Edits to a nanobody directed at glycerate kinase

The starting design is a 119-residue nanobody modelled against a largely helical, acidic face of glycerate kinase (the target sequence may be just one domain). Nothing here is measured in a lab: the structures and the effects of edits are all computed. Numbering is sequential along each chain and follows no antibody scheme.

Target: MFDDVMKKIADFLENTPKDIYEFSIWLEDTLVDDYDAMAAEQPRATYLLGQEVPDICASAEPGMKAEEVAEFKRQLKVEYDKALLFVV

Starting design: QVQLVESGGGLVQPGGSLRLSCAASGFTFSKAHMYWVRQAPGKGPEWLSHMRSRTGRIKYTDSVKGRFTISRDNAKNTLYLQMNSLKPDDTAVYYCVAYITRGDPAYYWGQGTQVTVSS

Predicted structure:
């Protein structure tokens, strides 16, 4: 669960679709619905993702401009990198 | 079976108010991302507002911001749109839309309710 989610975030950051809205919905839903399963694998990394990433996702709208997409990616990258530091 | 049934439309004078309701069934309402969409005659659909299911975050298009308010009551499986300061340009069919992501992600549409703003 945790590894699959992190891989999907990494793939998104490397190969970002033009419209990020549906990814943002998927990631928000996953971090809330699957939190316990992820935390069972990686307690600290999952906790760190859960602090900011749902709100980052919730800021996305359909048809965001390129500069807004770049800011979304920058914020997500920060949280992704923080979580990786605490993987056990 | 997913069902969305809008109600509360009607004829109203400019400057008036209406409250639309959308009764939902056949899915876990609290897990659906909810939207109001309108379509005026001869125009494409306009996505007015949405509410995210998990975070509860709300967004509005500029044309309705400050005048329309989306809300939901998960205990009653009902979505609402409070429409104030109505203008003739708000005349349209208003649709309740749900986006459900688990399994095969899909959008589900209600049948719509007519709102007419006229003297």

In CDR1, binder H33 lies against target I25 and hydrogen-bonds to D29, while binder Y35 touches and hydrogen-bonds to target Y21. CDR2 spans two target helices, with binder R52, R54 and K59 forming salt bridges to target E28, D29/D33 and E61, respectively. In CDR3, binder Y99 rests on target E22 and I25, and binder R102 pairs with target D33 and D34. Each round edits the binder of the best design so far, called the parent.

Round 1. R52->I, in CDR2, decreases predicted affinity. The arginine forms a salt bridge with target E28, hydrogen-bonds to S24 and the backbone of C57 and A60, and lies against I25 and A58. The variant has no reliable pose, probably because a short hydrocarbon side chain cannot supply these polar links.

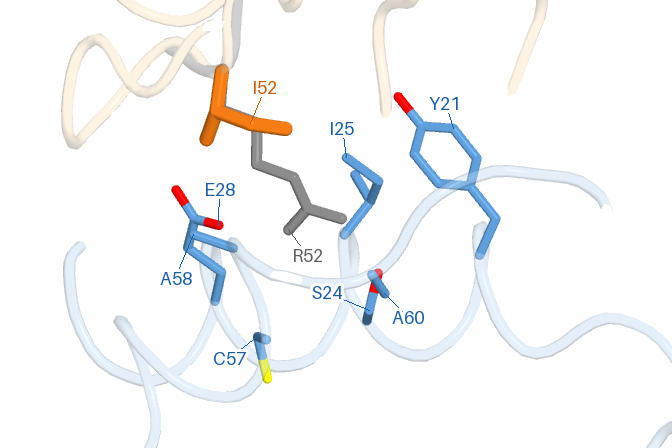
R52->I laid onto the parent's pose near target S24, E28, C57 and A60, with the old side chain gray, the new one orange and target residues blue. These views use one predicted model apiece and draw its polar contacts as dashes; the text follows the consensus of the predictions, so the two can differ.

Round 2. With R54->S and T55->A in CDR2 and Y99->E in CDR3, predicted affinity decreases. The variant cannot be placed with confidence. Serine cannot form R54's salt bridges to target D29 and D33, alanine lacks the hydroxyl that T55 offers target E28, and glutamate brings negative charge to a position beside target E22. Any of these could contribute.

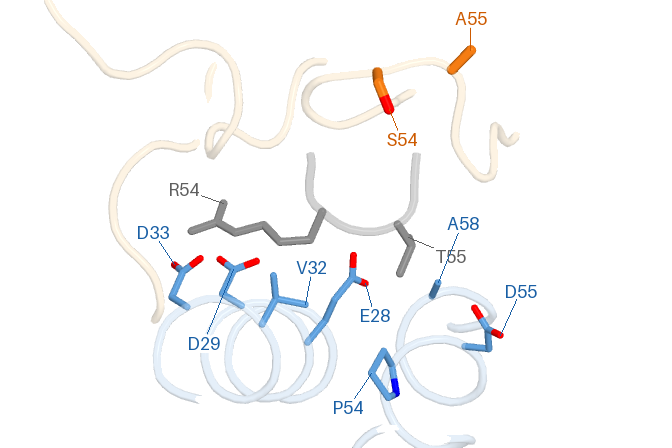
R54->S and T55->A laid onto the parent's pose near target E28, D29, D33 and P54.

Round 3. R102->Q decreases predicted affinity. This CDR3 arginine pairs with both D33 and D34 of the target. Glutamine is polar but neutral, and the missing charge plausibly explains why the modelled pose becomes uncertain.

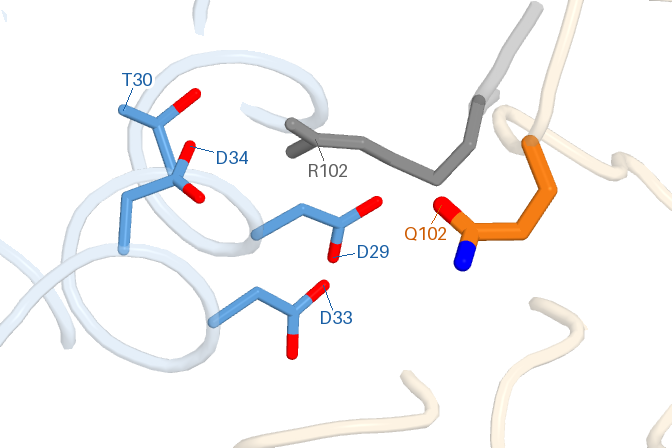
R102->Q with target D29, T30, D33 and D34.

Round 4. Predicted affinity decreases with R52->K, and no dependable pose emerges. Lysine keeps the positive charge, but its single amino group is a poor match for arginine's broad guanidinium group. The network with target S24, E28, C57 and A60 seems to need that shape as well as the charge.

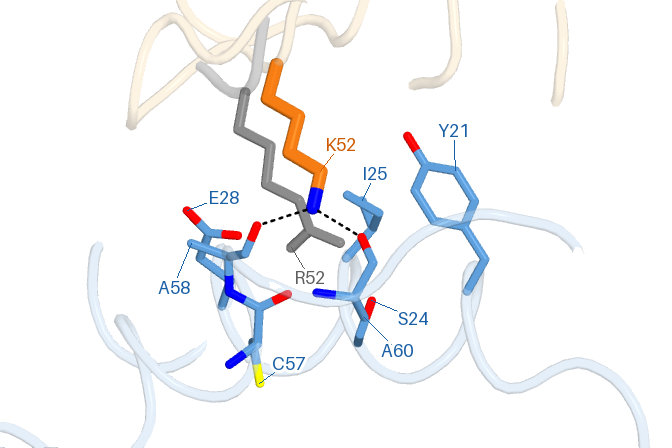
R52->K with target S24, E28, C57 and A60.

Round 5. H33->F, in CDR1, brings a decrease in predicted affinity. Phenylalanine is larger than histidine and cannot hydrogen-bond to target D29. Crowding beside target I25 is one possible cause, but the pose is too uncertain to tell.

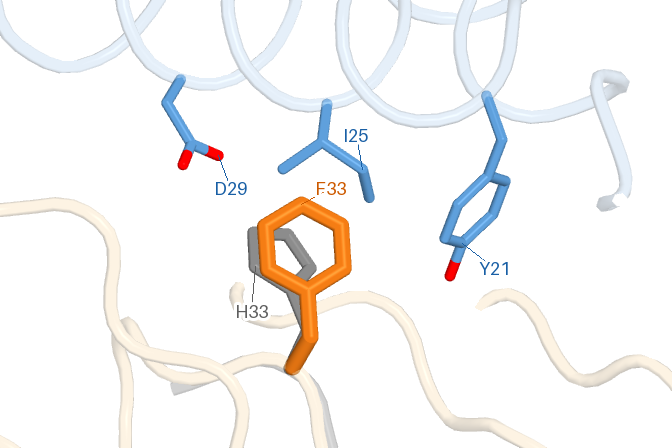
H33->F laid onto the parent's pose near target Y21, I25 and D29.

Round 6. Together, H33->V and Y35->L in CDR1 and R54->K in CDR2 increase predicted affinity. V33 and L35 stay against target I25 and Y21, respectively, without the former hydrogen bonds to D29 and Y21. K54 keeps the salt bridge to target D33 but not the one to D29. Elsewhere, binder H50 now touches and hydrogen-bonds to target Y21, framework W47 meets target P62, and binder K59 loses its salt bridge to target E61. Smaller CDR1 side chains may let the surfaces settle together, though this round cannot credit any one edit. The variant becomes the parent.

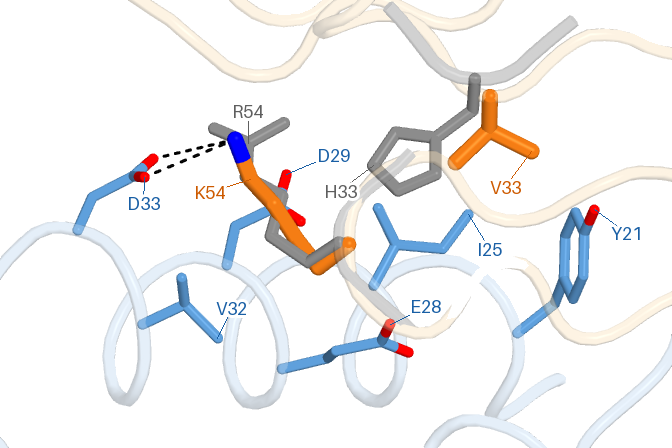
R54->K and H33->V with target I25, E28, D29 and D33.

Round 7. Y99->F causes a large decrease in predicted affinity, and the pose is no longer well defined. Only a hydroxyl is removed. The tyrosine lies against target E22 and I25 with no identified hydrogen bond, so its contacts do not explain the size of the effect.

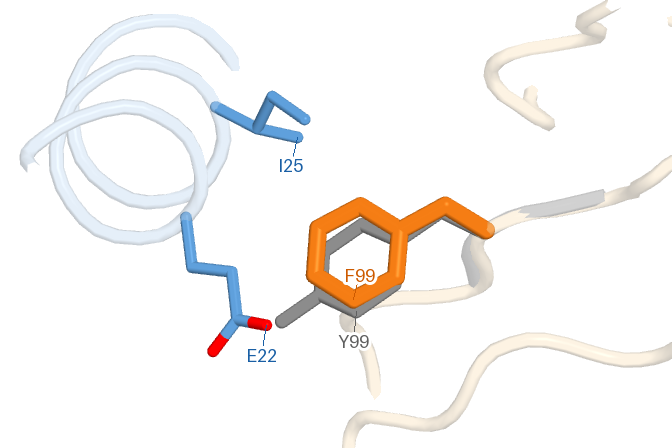
Y99->F laid onto the parent's pose near target E22 and I25.

Round 8. For R52->Y, predicted affinity decreases sharply, with no reliable placement on the target. A rigid, neutral ring cannot form the salt bridge to target E28 and is unlikely to reach all of arginine's hydrogen-bond partners. As with isoleucine and lysine, the likely cause is disruption of that network.

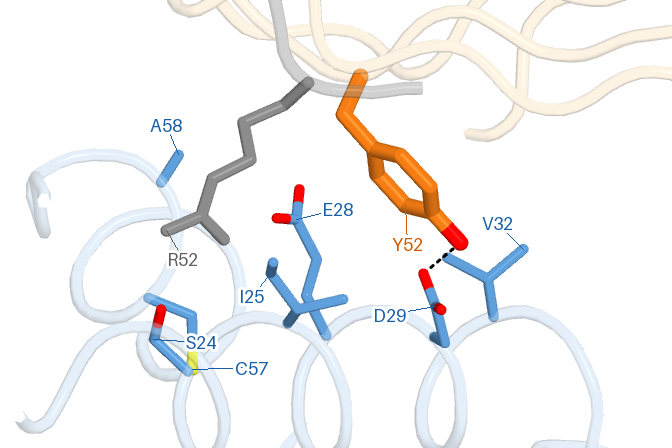
R52->Y with target S24, I25, E28 and A58.

Round 9. T101->S, in CDR3, increases predicted affinity. In the parent, threonine touches target I25 and hydrogen-bonds to D29, and serine does the same. Dropping the methyl group may ease the fit, but the contacts show no clear reason for the gain. S101 is carried forward in the new parent.

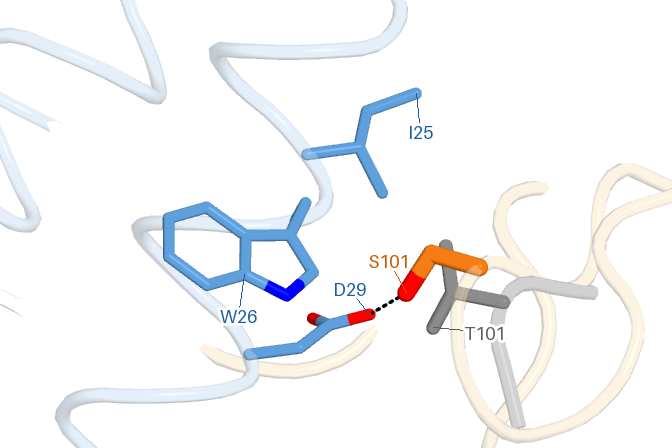
T101->S with target I25, W26 and D29.

Round 10. A large decrease in predicted affinity follows Y99->A. Alanine offers only a methyl group where the tyrosine covers target E22 and I25, and the pose becomes uncertain. Lost surface may contribute, but cannot be the whole account at this position, since phenylalanine also fares poorly.

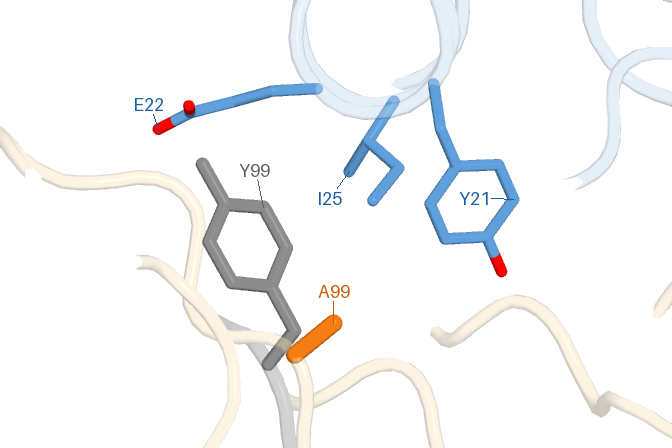
Y99->A with target Y21, E22 and I25.

Round 11. H50->W and R52->K in CDR2, combined with S101->I in CDR3, greatly decrease predicted affinity. No trustworthy pose is found. Tryptophan adds bulk where H50 meets target Y21 and E61, and isoleucine removes the hydroxyl that bonds to target D29. R52->K is unfavorable alone in round 4, so the other two edits cannot be judged separately.

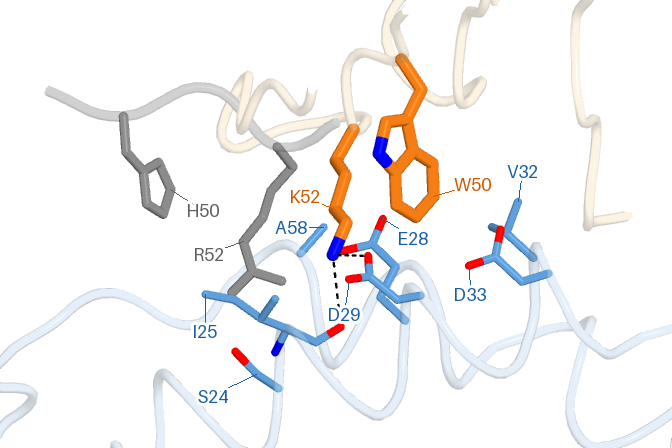
R52->K and H50->W with target S24, I25, E28 and A58.

Round 12. Predicted affinity increases with K54->R, which restores the starting residue. Both side chains lie along target E28, D29 and V32, but lysine forms a salt bridge only with D33, whereas arginine also engages D29. The second bridge probably accounts for the gain, which suggests that round 6 owes its improvement to the CDR1 pair. This variant, carrying V33, L35 and S101, becomes the parent.

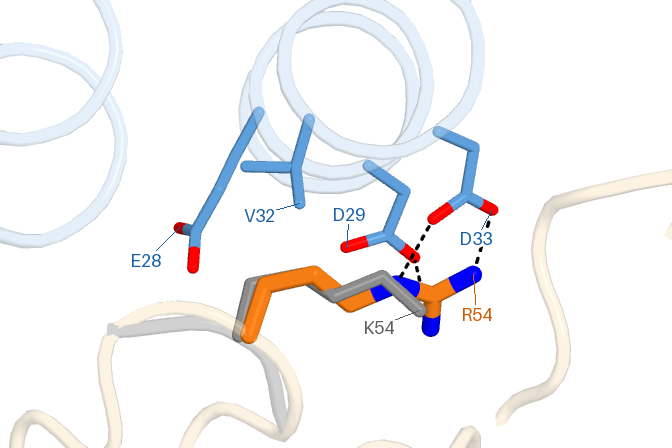
K54->R with target E28, D29, V32 and D33.

Round 13. H50->Y decreases predicted affinity by a wide margin. Tyrosine still touches target Y21, but trades histidine's hydrogen bond to that residue for one to the backbone of target A60. Binder S53 gains a hydrogen bond to target D29, while binder L35, W47 and K59 lose their contacts with target Y21, P62 and the S59 backbone, respectively. The longer side chain appears to push this part of the interface apart.

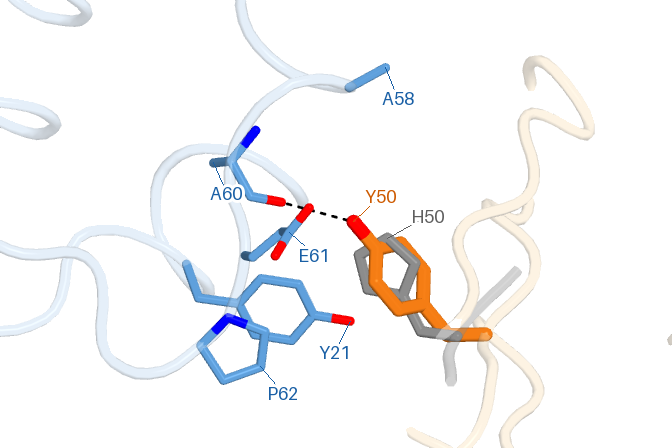
H50->Y with target Y21, A60, E61 and P62.

Round 14. With Y99->G, predicted affinity decreases steeply. Glycine keeps no stable contact with the target, giving up E22 and I25. The losses extend to CDR2, where R52 and T55 no longer lie snugly against target E28 and R52 drops its hydrogen bond to the target A60 backbone. Y99 may therefore help to seat the whole binder.

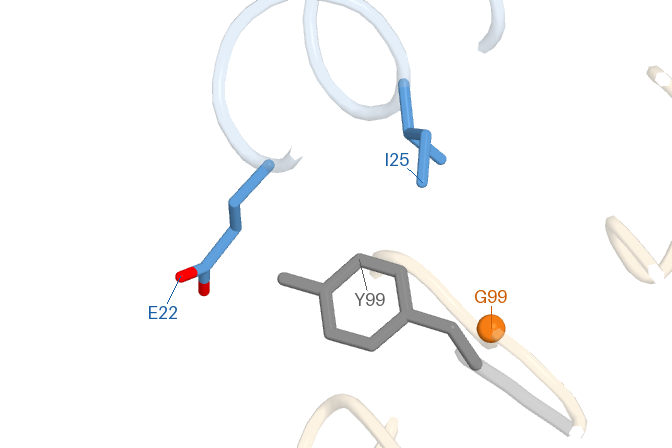
Y99->G with target E22 and I25.

Round 15. The combination of L35->F in CDR1 with S53->L and R54->K in CDR2 gives a large decrease in predicted affinity. The pose is unresolved. Phenylalanine adds bulk against target Y21, and leucine puts a hydrophobic group where serine only grazes target D29. Lysine is already the less favored residue at 54 in round 12, but the share of each edit here is unknown.

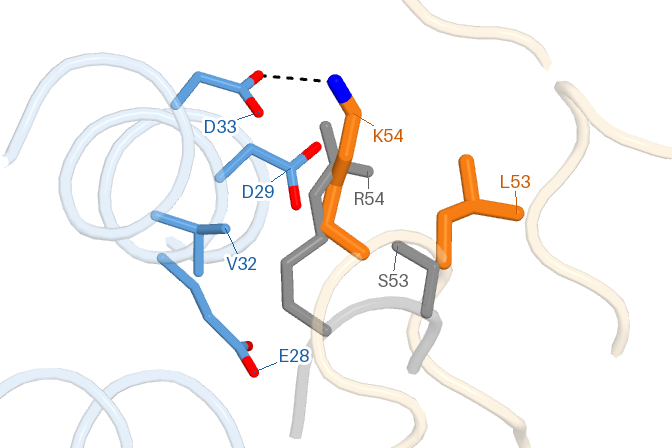
R54->K and S53->L with target E28, D29, V32 and D33.

Round 16. Y99->I markedly decreases predicted affinity. Isoleucine keeps the contact with target I25 and picks up Y21, but leaves E22, and binder Y107 also loses its hydrogen bond to that glutamate. Across the substitutions at 99, the inference is that neither hydrophobic bulk nor a plain ring replaces the complete tyrosine side chain.

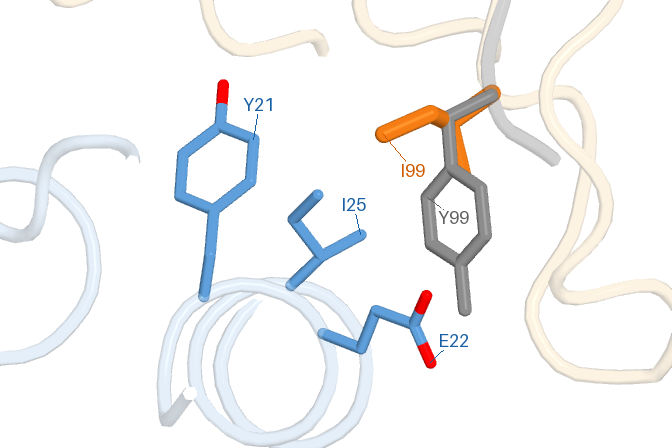
Y99->I with target Y21, E22 and I25.

The best design overall comes from round 12 and differs from the start by H33->V, Y35->L and T101->S. Its modelled interface is confident, and its predicted affinity is far higher than that of the starting design.

Final design: QVQLVESGGGLVQPGGSLRLSCAASGFTFSKAVMLWVRQAPGKGPEWLSHMRSRTGRIKYTDSVKGRFTISRDNAKNTLYLQMNSLKPDDTAVYYCVAYISRGDPAYYWGQGTQVTVSS

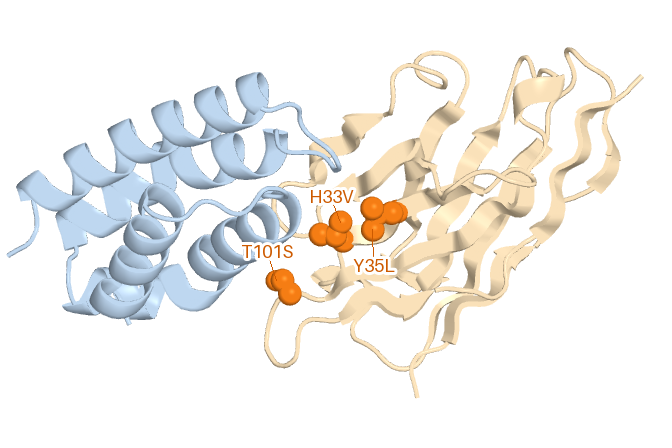
The final complex, with the target pale blue, the binder pale orange and the side chains that differ from the start as orange spheres.

For the acidic helix of this target, the predictions favor arginines that reach several partners at once. Binder R52 ties target S24 and E28 to the backbone of C57 and A60, R54 bridges D29 and D33, and R102 bridges D33 and D34. Binder T55, never edited alone, adds hydrogen bonds to target E28.

Around target Y21 and I25, the predictions favor compact side chains: valine at binder 33 and leucine at 35, supported as a pair, histidine at 50 to hydrogen-bond to Y21, and serine at 101 to hydrogen-bond to D29. Binder 99 is the exception, calling for tyrosine over target E22 and I25. The edits predicted to weaken binding, and so best avoided, are those that replace the three arginines (even with lysine at 52 or 54), put larger rings at 33 or 50, or remove Y99.